The binder covered a patch of an ADF-H domain-containing protein from Mollusca, made up of an exposed strand, the helices beside it and nearby loops. Hydrophobic side chains lay there among polar and charged ones. All structures and outcomes here came from computational prediction, and none was confirmed by experiment.

Target sequence: MASGVAVSDECIRVYDEIKMGHQWLYIIYRVSEDLRTIIVEEKAGHDKTYQDFVARLKQAEAKRQCRYAVFDVRFIQNDVPQERLAFFLWSPDMATIKQKMIYTSSKQALRNKMRGIHAEIQCTEDSDLTMSNILERICSKYT

Starting minibinder, 63 residues: SRRALRRAAAARLARKQGATWEQADYPDEFRFDYPDGRYAIVTVRLLKDGKPVYFPDWLPPLQ

Here is the predicted structure of the unmutated complex.
């Protein structure tokens, strides 16, 4: 609808796995090389860490590329364990203009398939990816 | 001090979880060691009202 980029069925299925089953720590999505389809690039289990997730985003930056991601943020607040799904638009400053434009214009098509996202976070540089920044975005919304 | 508050918060959570704890490499990071031999790095953030939020890099399923 928005950009004409399609969302593959796998994107929807894997999102349901993280949302409903808490099966994955994170999922990374990308736009296919022909720029027609959003596809799943990686799904990572709970044997991975937040630092592993950041490293994967940095690998895309090295290719001057953007990514979308969903991360299952697990934290404890008021002595209660909580899980919140965070959606990431990784749009590093080094990414090409075409990458930035395609990911920005295609984001809503993907997001329309994702009920239950607690926070949407756009990141452009390393300081945006710190644990403190992520927690501030998730926790300060409800102060 | 904020370091002392974070250490106190880490100690409190570790006690509740039955874990031992120690300061990790960064002022806001702590290593929790659980009785089953697993460990987690727990980031402690203090909100504006001073209340702690804990972000472990890994949690076993709680269910």
């Amino acid at each position: 609808m928005a950009s004409g980029v399609a969302v593959s069925d796998e994107c929807i299925r894997v999102y349901d796995e993280i949302k409903m089953g808490h099966q994955w720590l994170y999922i990374i999505y990308r736009v296919s090389e022909d720029l027609r389809t959003i596809i799943v690039e990686e799904k990572a289990g709970h044997d991975k860490t937040y630092q592993d997730f950041v490293a994967r985003l940095k690998q895309a930056e090295a290719k001057r590329q953007c990514r979308y991601a969903v991360f299952d943020v697990r934290f404890i607040q008021n002595d209660v364990p909580q899980e919140r799904l965070a959606f990431f638009l990784w749009s590093p400053d080094m990414a090409t203009i075409k990458q930035k434009m395609i990911y920005t214009s295609s984001k809503q098509a993907l997001r329309n398939k994702m009920r239950g996202i607690h926070a949407e976070i756009q990141c452009t540089e390393d300081s945006d990816l710190t644990m403190s920044n992520i927690l501030e975005r998730i926790c300060s919304k409800y102060t | 001090s904020r370091r002392a508050l974070r250490r106190a918060a880490a100690a409190r959570l570790a006690r509740k979880q039955g874990a031992t704890w120690e300061q990790a490499d960064y002022p806001d990071e702590f290593r929790f060691d659980y009785p089953d031999g697993r460990y987690a790095i727990v980031t402690v953030r203090l909100l504006k009202d001073g209340k702690p939020v804990y972000f472990p890099d890994w949690l076993p399923p709680l269910q």

The first trial made the mutation L13I in the binder's first helix, where leucine rested against target I76. Predicted affinity decreased. The variant could not be placed on the target with confidence, so perhaps isoleucine, which branches closer to the backbone, suited the helix or the contact less well.

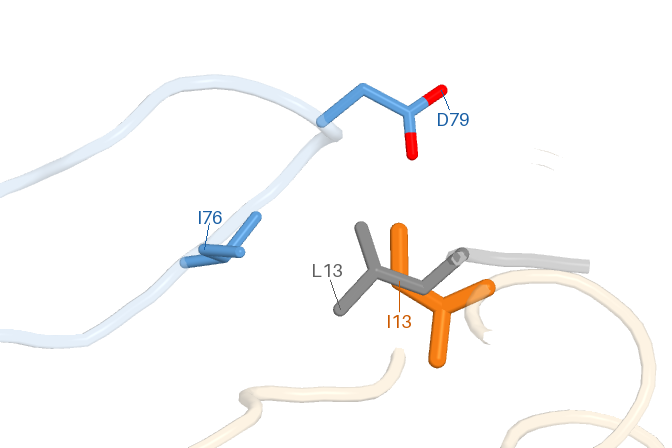
L13I near target I76 and D79, with the old side chain gray, the new one orange and target residues blue. These views use one predicted model apiece and draw its polar contacts as dashes; some don't hold up in repeat predictions, and the text doesn't count them.

V53N altered a valine in the binder's fourth strand that nestled against target F75, Q77 and C139. Again predicted affinity decreased, and no reliable arrangement of the complex emerged. A polar amide was probably a poor match for these largely nonpolar surroundings.

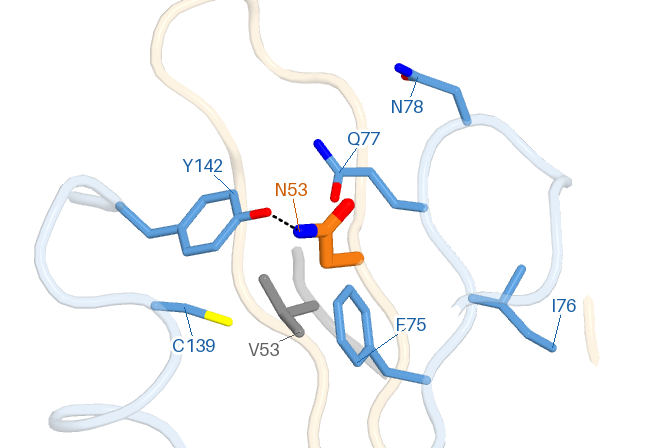
V53N with target F75, Q77, C139 and their neighbours.

R12E reversed the charge of a first-helix arginine that formed a salt bridge with target D79. Predicted affinity was essentially unchanged. The glutamate found no lasting partner, which suggested that the bridge had contributed little.

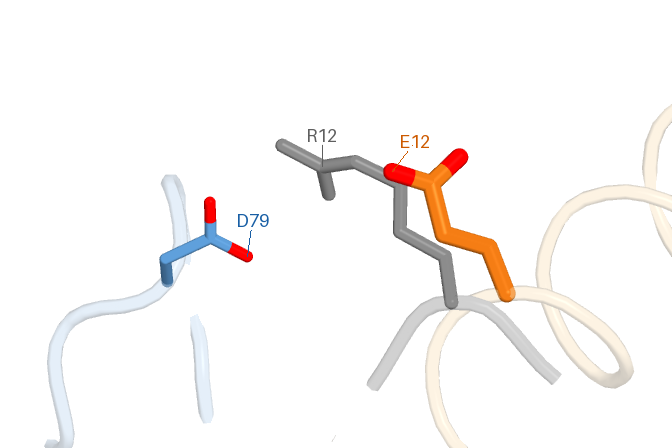
R12E beside target D79.

The next trial paired R12M, at that same bridge, with R45M in the binder's third strand, where arginine lay against target L135 and formed a salt bridge with E136. Predicted affinity held level, so the starting design remained. Binder M12 made no stable contact, while M45 still touched both target residues. Both bridges appeared replaceable.

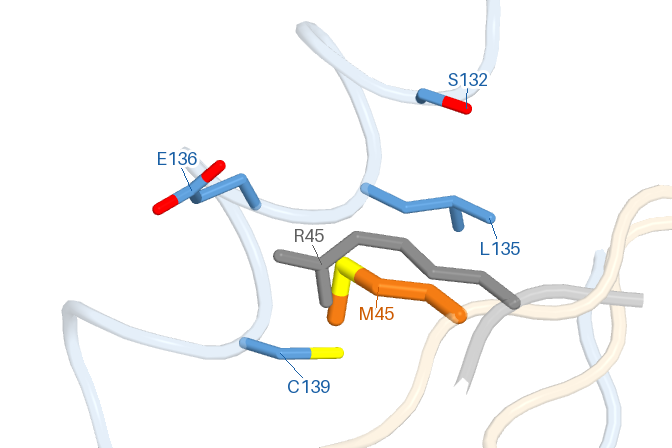
R45M with target S132, L135, E136 and C139.

R45L alone replaced the arginine facing target L135 and E136. Predicted affinity increased, making this the best design so far. Leucine kept both contacts without the salt bridge. Since methionine had brought no gain in the paired trial, leucine's compact, branched shape may have mattered as well as its hydrophobicity.

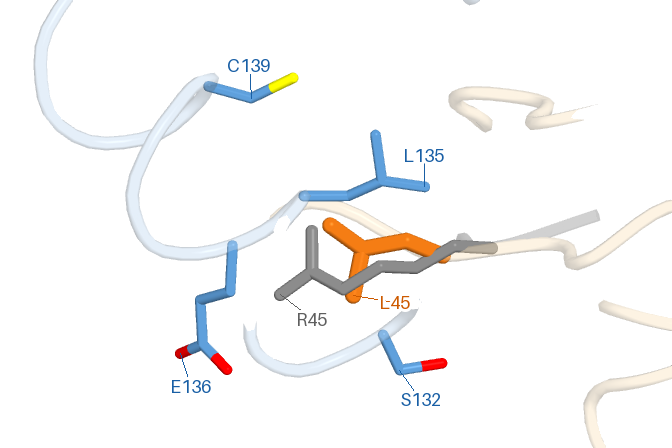
R45L with target S132, L135, E136 and C139.

Y54N changed a fourth-strand tyrosine that leaned on target I76 and shared a backbone hydrogen bond with it. Predicted affinity decreased sharply, and the binder's placement became uncertain. The ring probably supported the pairing of the two strands by covering I76.

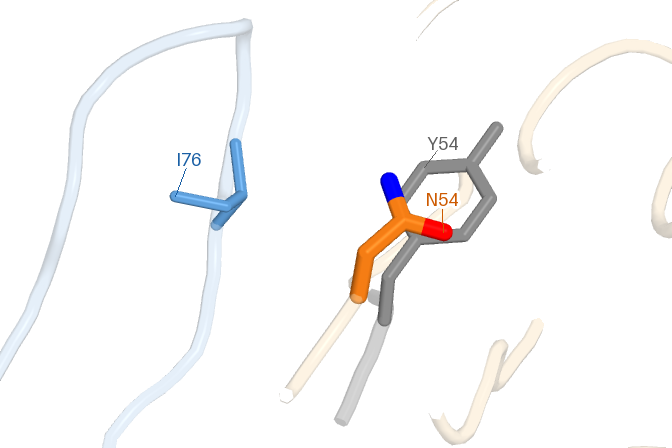
Y54N beside target I76.

L45G and L59Q came together, replacing the leucine against target L135 and E136 and a loop leucine against target R74. A large increase in predicted affinity followed, and both were carried forward. Binder G45 only grazed the target helix, and Q59 brushed target T49. Elsewhere, binder T43 gained contact with target S132, and binder V53 exchanged target F75 for L135. The interface may have settled differently, but this trial alone could credit neither mutation.

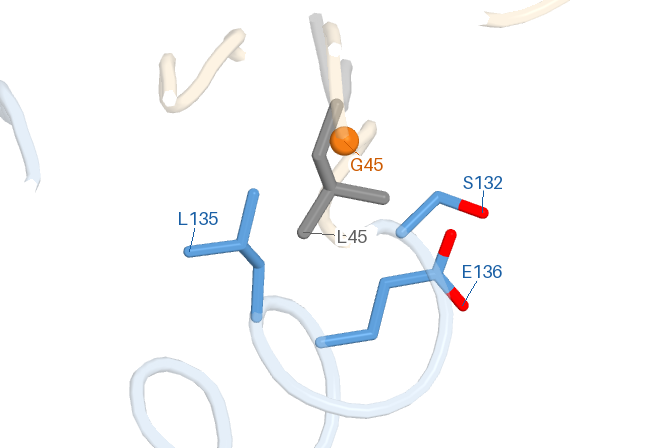
L45G with target S132, L135 and E136.

V53W enlarged the valine now lying among target Q77, L135 and C139. Predicted affinity decreased greatly. No dependable complex was predicted, plausibly because tryptophan was too bulky for the space between the target's strand and helix.

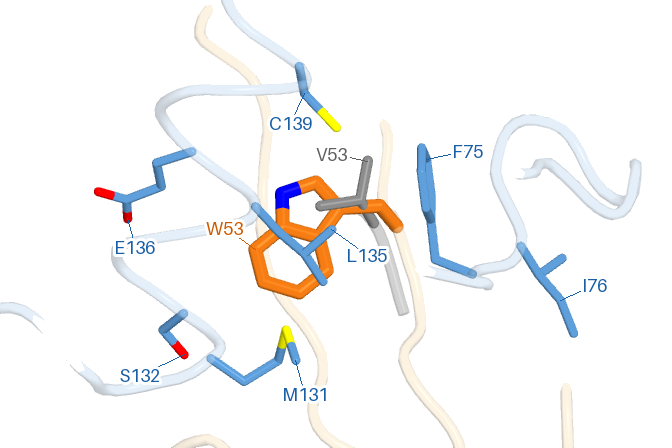
V53W amid target residues including F75, L135 and C139.

L47Q replaced a third-strand leucine touching target C139. The result was a decrease in predicted affinity, although glutamine lay against target Q77 and hydrogen bonded to it and N78. Such bonds compete with water, and may not have repaid the lost nonpolar contact.

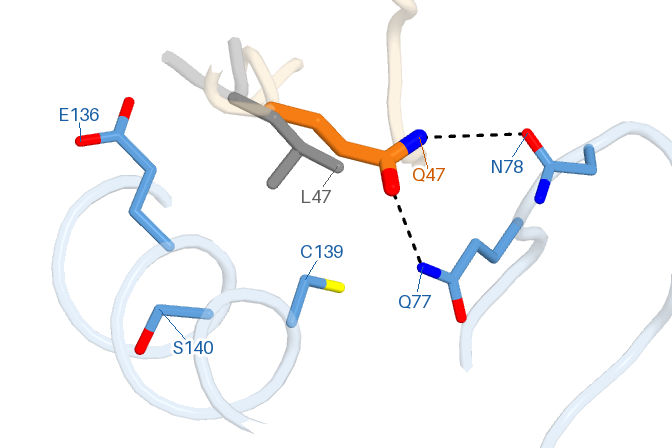
L47Q with target Q77, N78, C139 and nearby residues.

G45L returned leucine to where glycine skimmed target S132, L135 and E136. Predicted affinity increased, and this became the best design so far. Leucine again covered L135 and E136, probably filling space that glycine left open. Binder V53 regained target F75, while binder T43 and L47 lost target S132 and C139, respectively.

This design differed from the R45L design only by L59Q, which tied the earlier large gain to the glutamine. Its faint contact with the target did not explain the benefit.

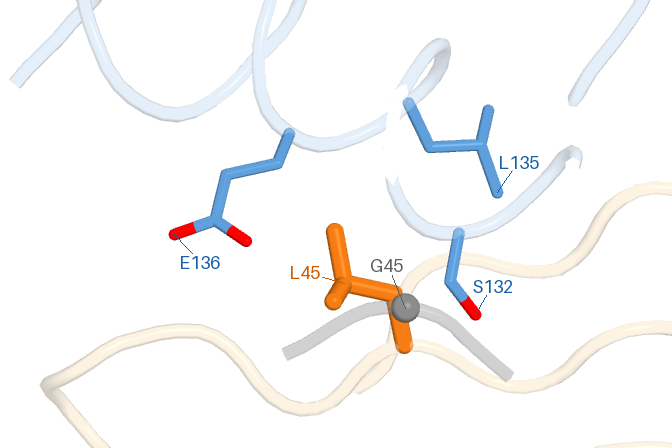
G45L with target S132, L135 and E136.

Y54S put serine in place of the tyrosine that met target I76 through both packing and a backbone hydrogen bond. Predicted affinity decreased steeply. The hydrogen bond survived but the packing vanished, suggesting, as with asparagine, that a small polar side chain could not stand in for the ring.

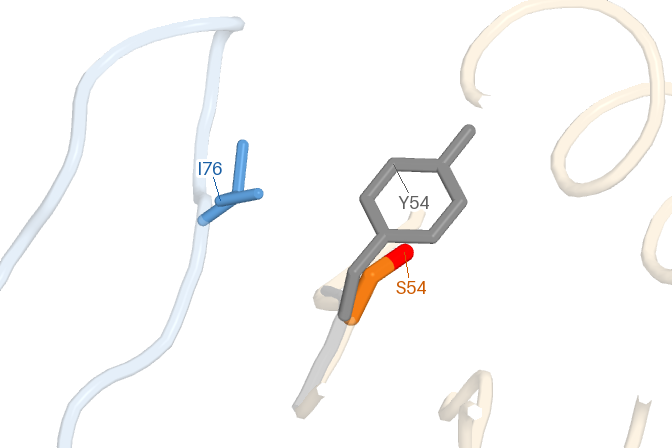
Y54S beside target I76.

V44R changed a third-strand valine that only just reached target S132. There was a large decrease in predicted affinity. Arginine made no consistent contact and the binder shifted on the target, perhaps because the long, charged side chain disturbed the binder's own packing.

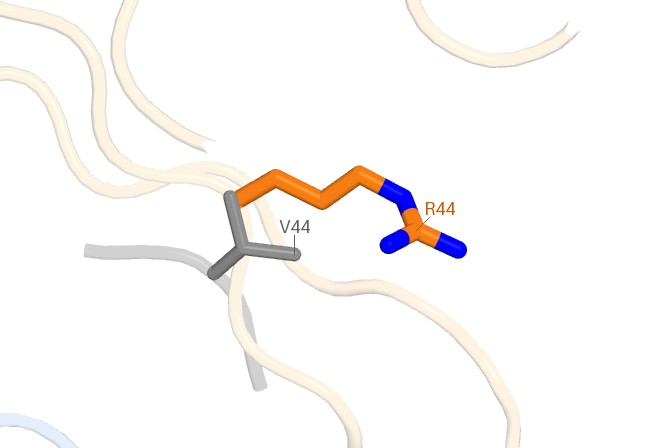
V44R, with no target residue close enough to be drawn.

V53M lengthened the side chain surrounded by target F75, Q77, L135 and C139. Predicted affinity decreased, even though methionine reached the same residues and binder L47 regained C139. Valine's short, rigid shape and preference for strands probably fitted better.

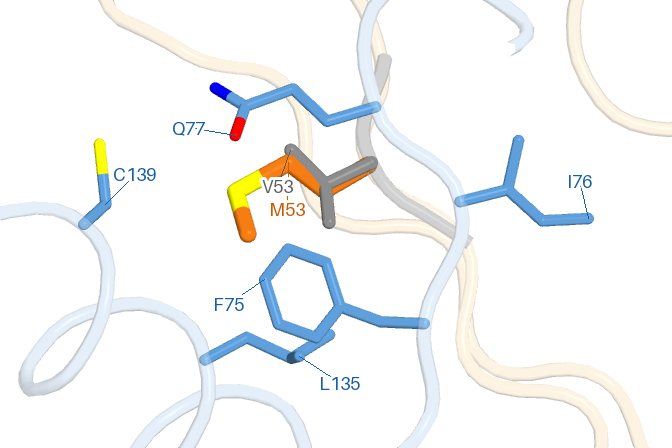
V53M with target F75, I76, Q77, L135 and C139.

D57S altered a fourth-strand aspartate that sat against target T49 and Y50 and hydrogen bonded to the Y50 backbone. Predicted affinity decreased by a wide margin. Serine made only glancing contact with target T49, Y50 and Q51, apparently too short to reproduce the bond.

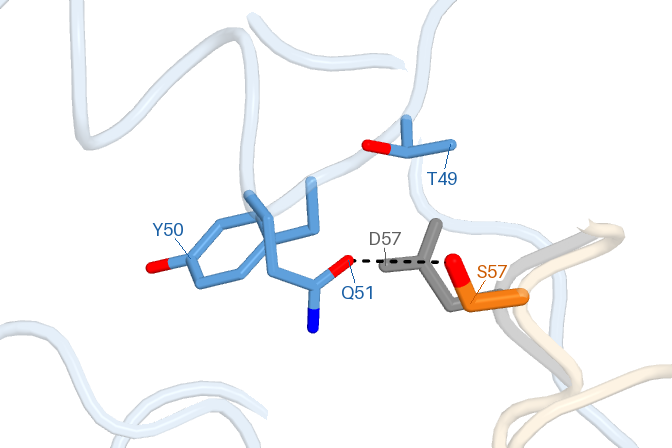
D57S with target T49, Y50 and Q51.

K51R exchanged a fourth-strand lysine at the fringe of target N78. No appreciable change in predicted affinity resulted, and lysine stayed. Arginine did hydrogen bond to N78, but a bond at the rim was probably worth little.

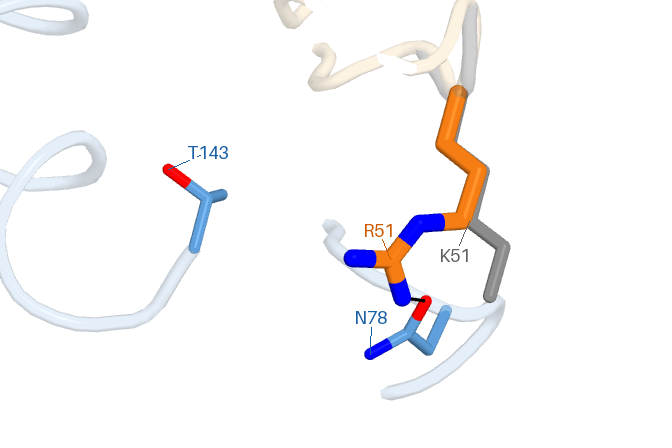
K51R with target N78 and T143.

V53T swapped a methyl group for a hydroxyl in the valine contacting target F75, Q77, L135 and C139. Predicted affinity decreased sharply. Threonine kept all but Q77, and binder T43 picked up target S132. With the shape so similar, the likely cost was burying a polar group.

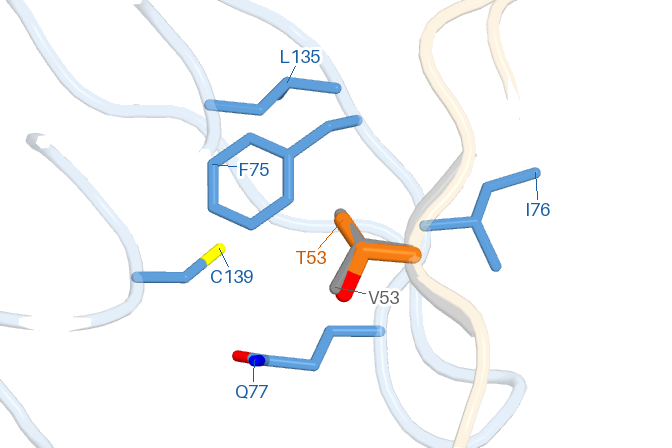
V53T with target F75, I76, Q77, L135 and C139.

D57G removed the side chain that engaged target T49 and Y50. Predicted affinity decreased. Glycine held no steady contact, although binder R12 formed its salt bridge with target D79 again. Losing the aspartate's interactions probably explained the decline, but the contacts did not clearly show why glycine cost less than serine.

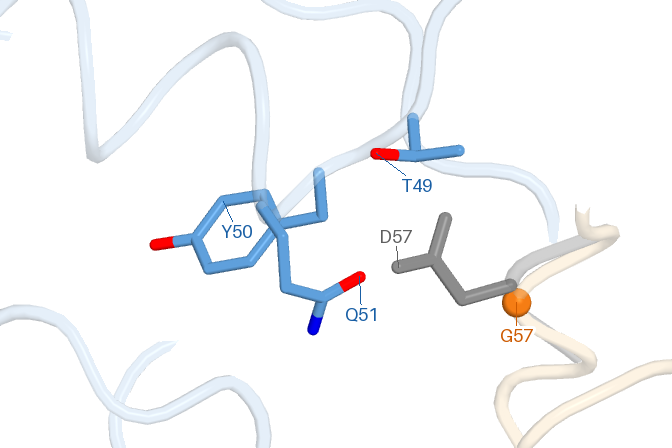
D57G with target T49, Y50 and Q51.

K16R replaced a first-helix lysine that formed a salt bridge with target D79. Predicted affinity stayed about the same, and the mutation was not kept. Arginine made the same bridge, so either positive side chain seemed to serve.

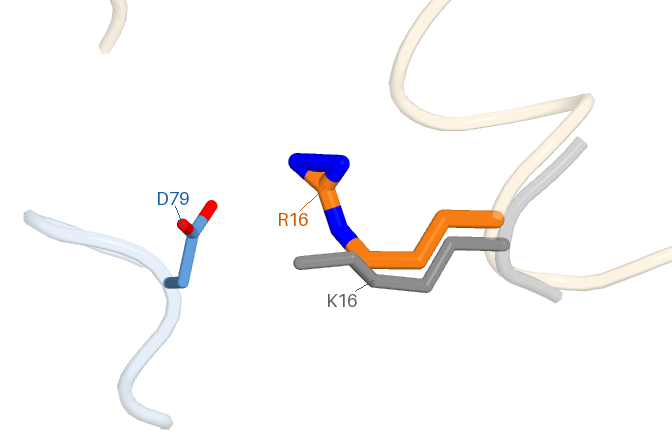
K16R beside target D79.

F55V and W58S together changed two fourth-strand aromatics. The phenylalanine lay among target Y50, F71, V73, R74, M131 and L135, whereas the tryptophan lightly brushed target K48 and T49. Predicted affinity decreased greatly. Valine reached only M131 and L135, and serine had no stable partner. Binder T43 lost target M131, and binder D57 lost target T49 and its bond to Y50, although binder K16 and L47 gained packing against target D79 and C139, respectively. An underfilled pocket at binder position 55 was a plausible cause, but the mutations were not tested separately.

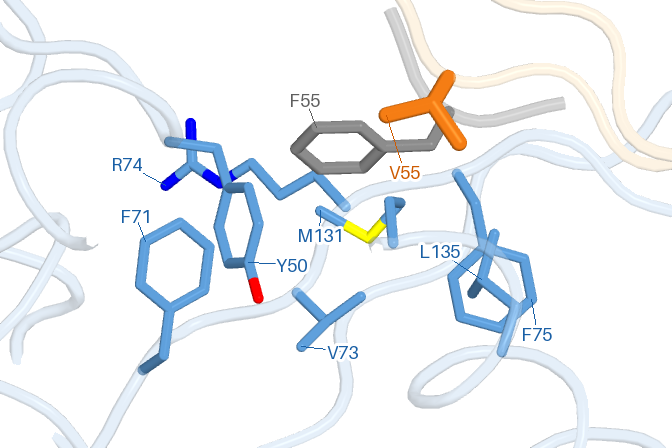
F55V with target Y50, F71, V73, R74, F75, M131 and L135.

The best design overall came from the tenth trial and carried R45L and L59Q. Its interface was modelled with confidence, and its predicted affinity was far higher than that of the starting design.

Final sequence: SRRALRRAAAARLARKQGATWEQADYPDEFRFDYPDGRYAIVTVLLLKDGKPVYFPDWQPPLQ

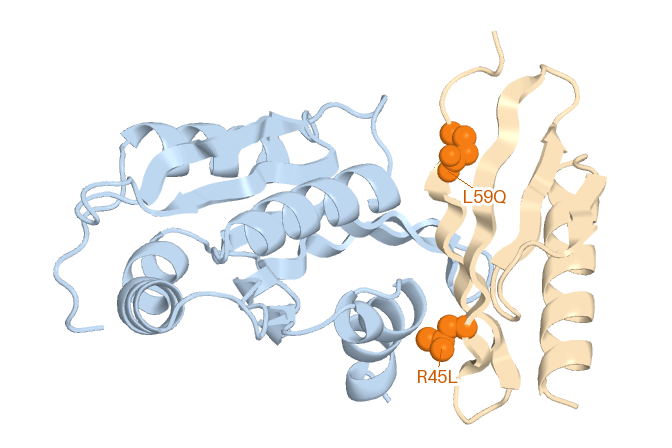
The final complex, with the target pale blue, the binder pale orange and the side chains from R45L and L59Q as orange spheres.

Against this target, the predictions favored an interface carried by the binder's fourth strand. They preferred a small, nonpolar valine at position 53 against target F75, Q77, L135 and C139, and a tyrosine at 54 that paired with and covered target I76. Aspartate at 57 bonded to the backbone of target Y50. Phenylalanine at 55 filled the hydrophobic pocket around target V73 and M131, though its importance was inferred from a paired mutation. Beyond that strand, leucine was favored at binder position 45 against target L135 and E136, and glutamine over leucine at loop position 59.

The predictions disfavored polar or larger side chains at binder position 53, small polar ones at 54 and shorter ones at 57, along with isoleucine at 13, arginine at 44 and glutamine at 47. Adjusting salt bridges or adding hydrogen bonds around target N78 and D79 brought no predicted gain.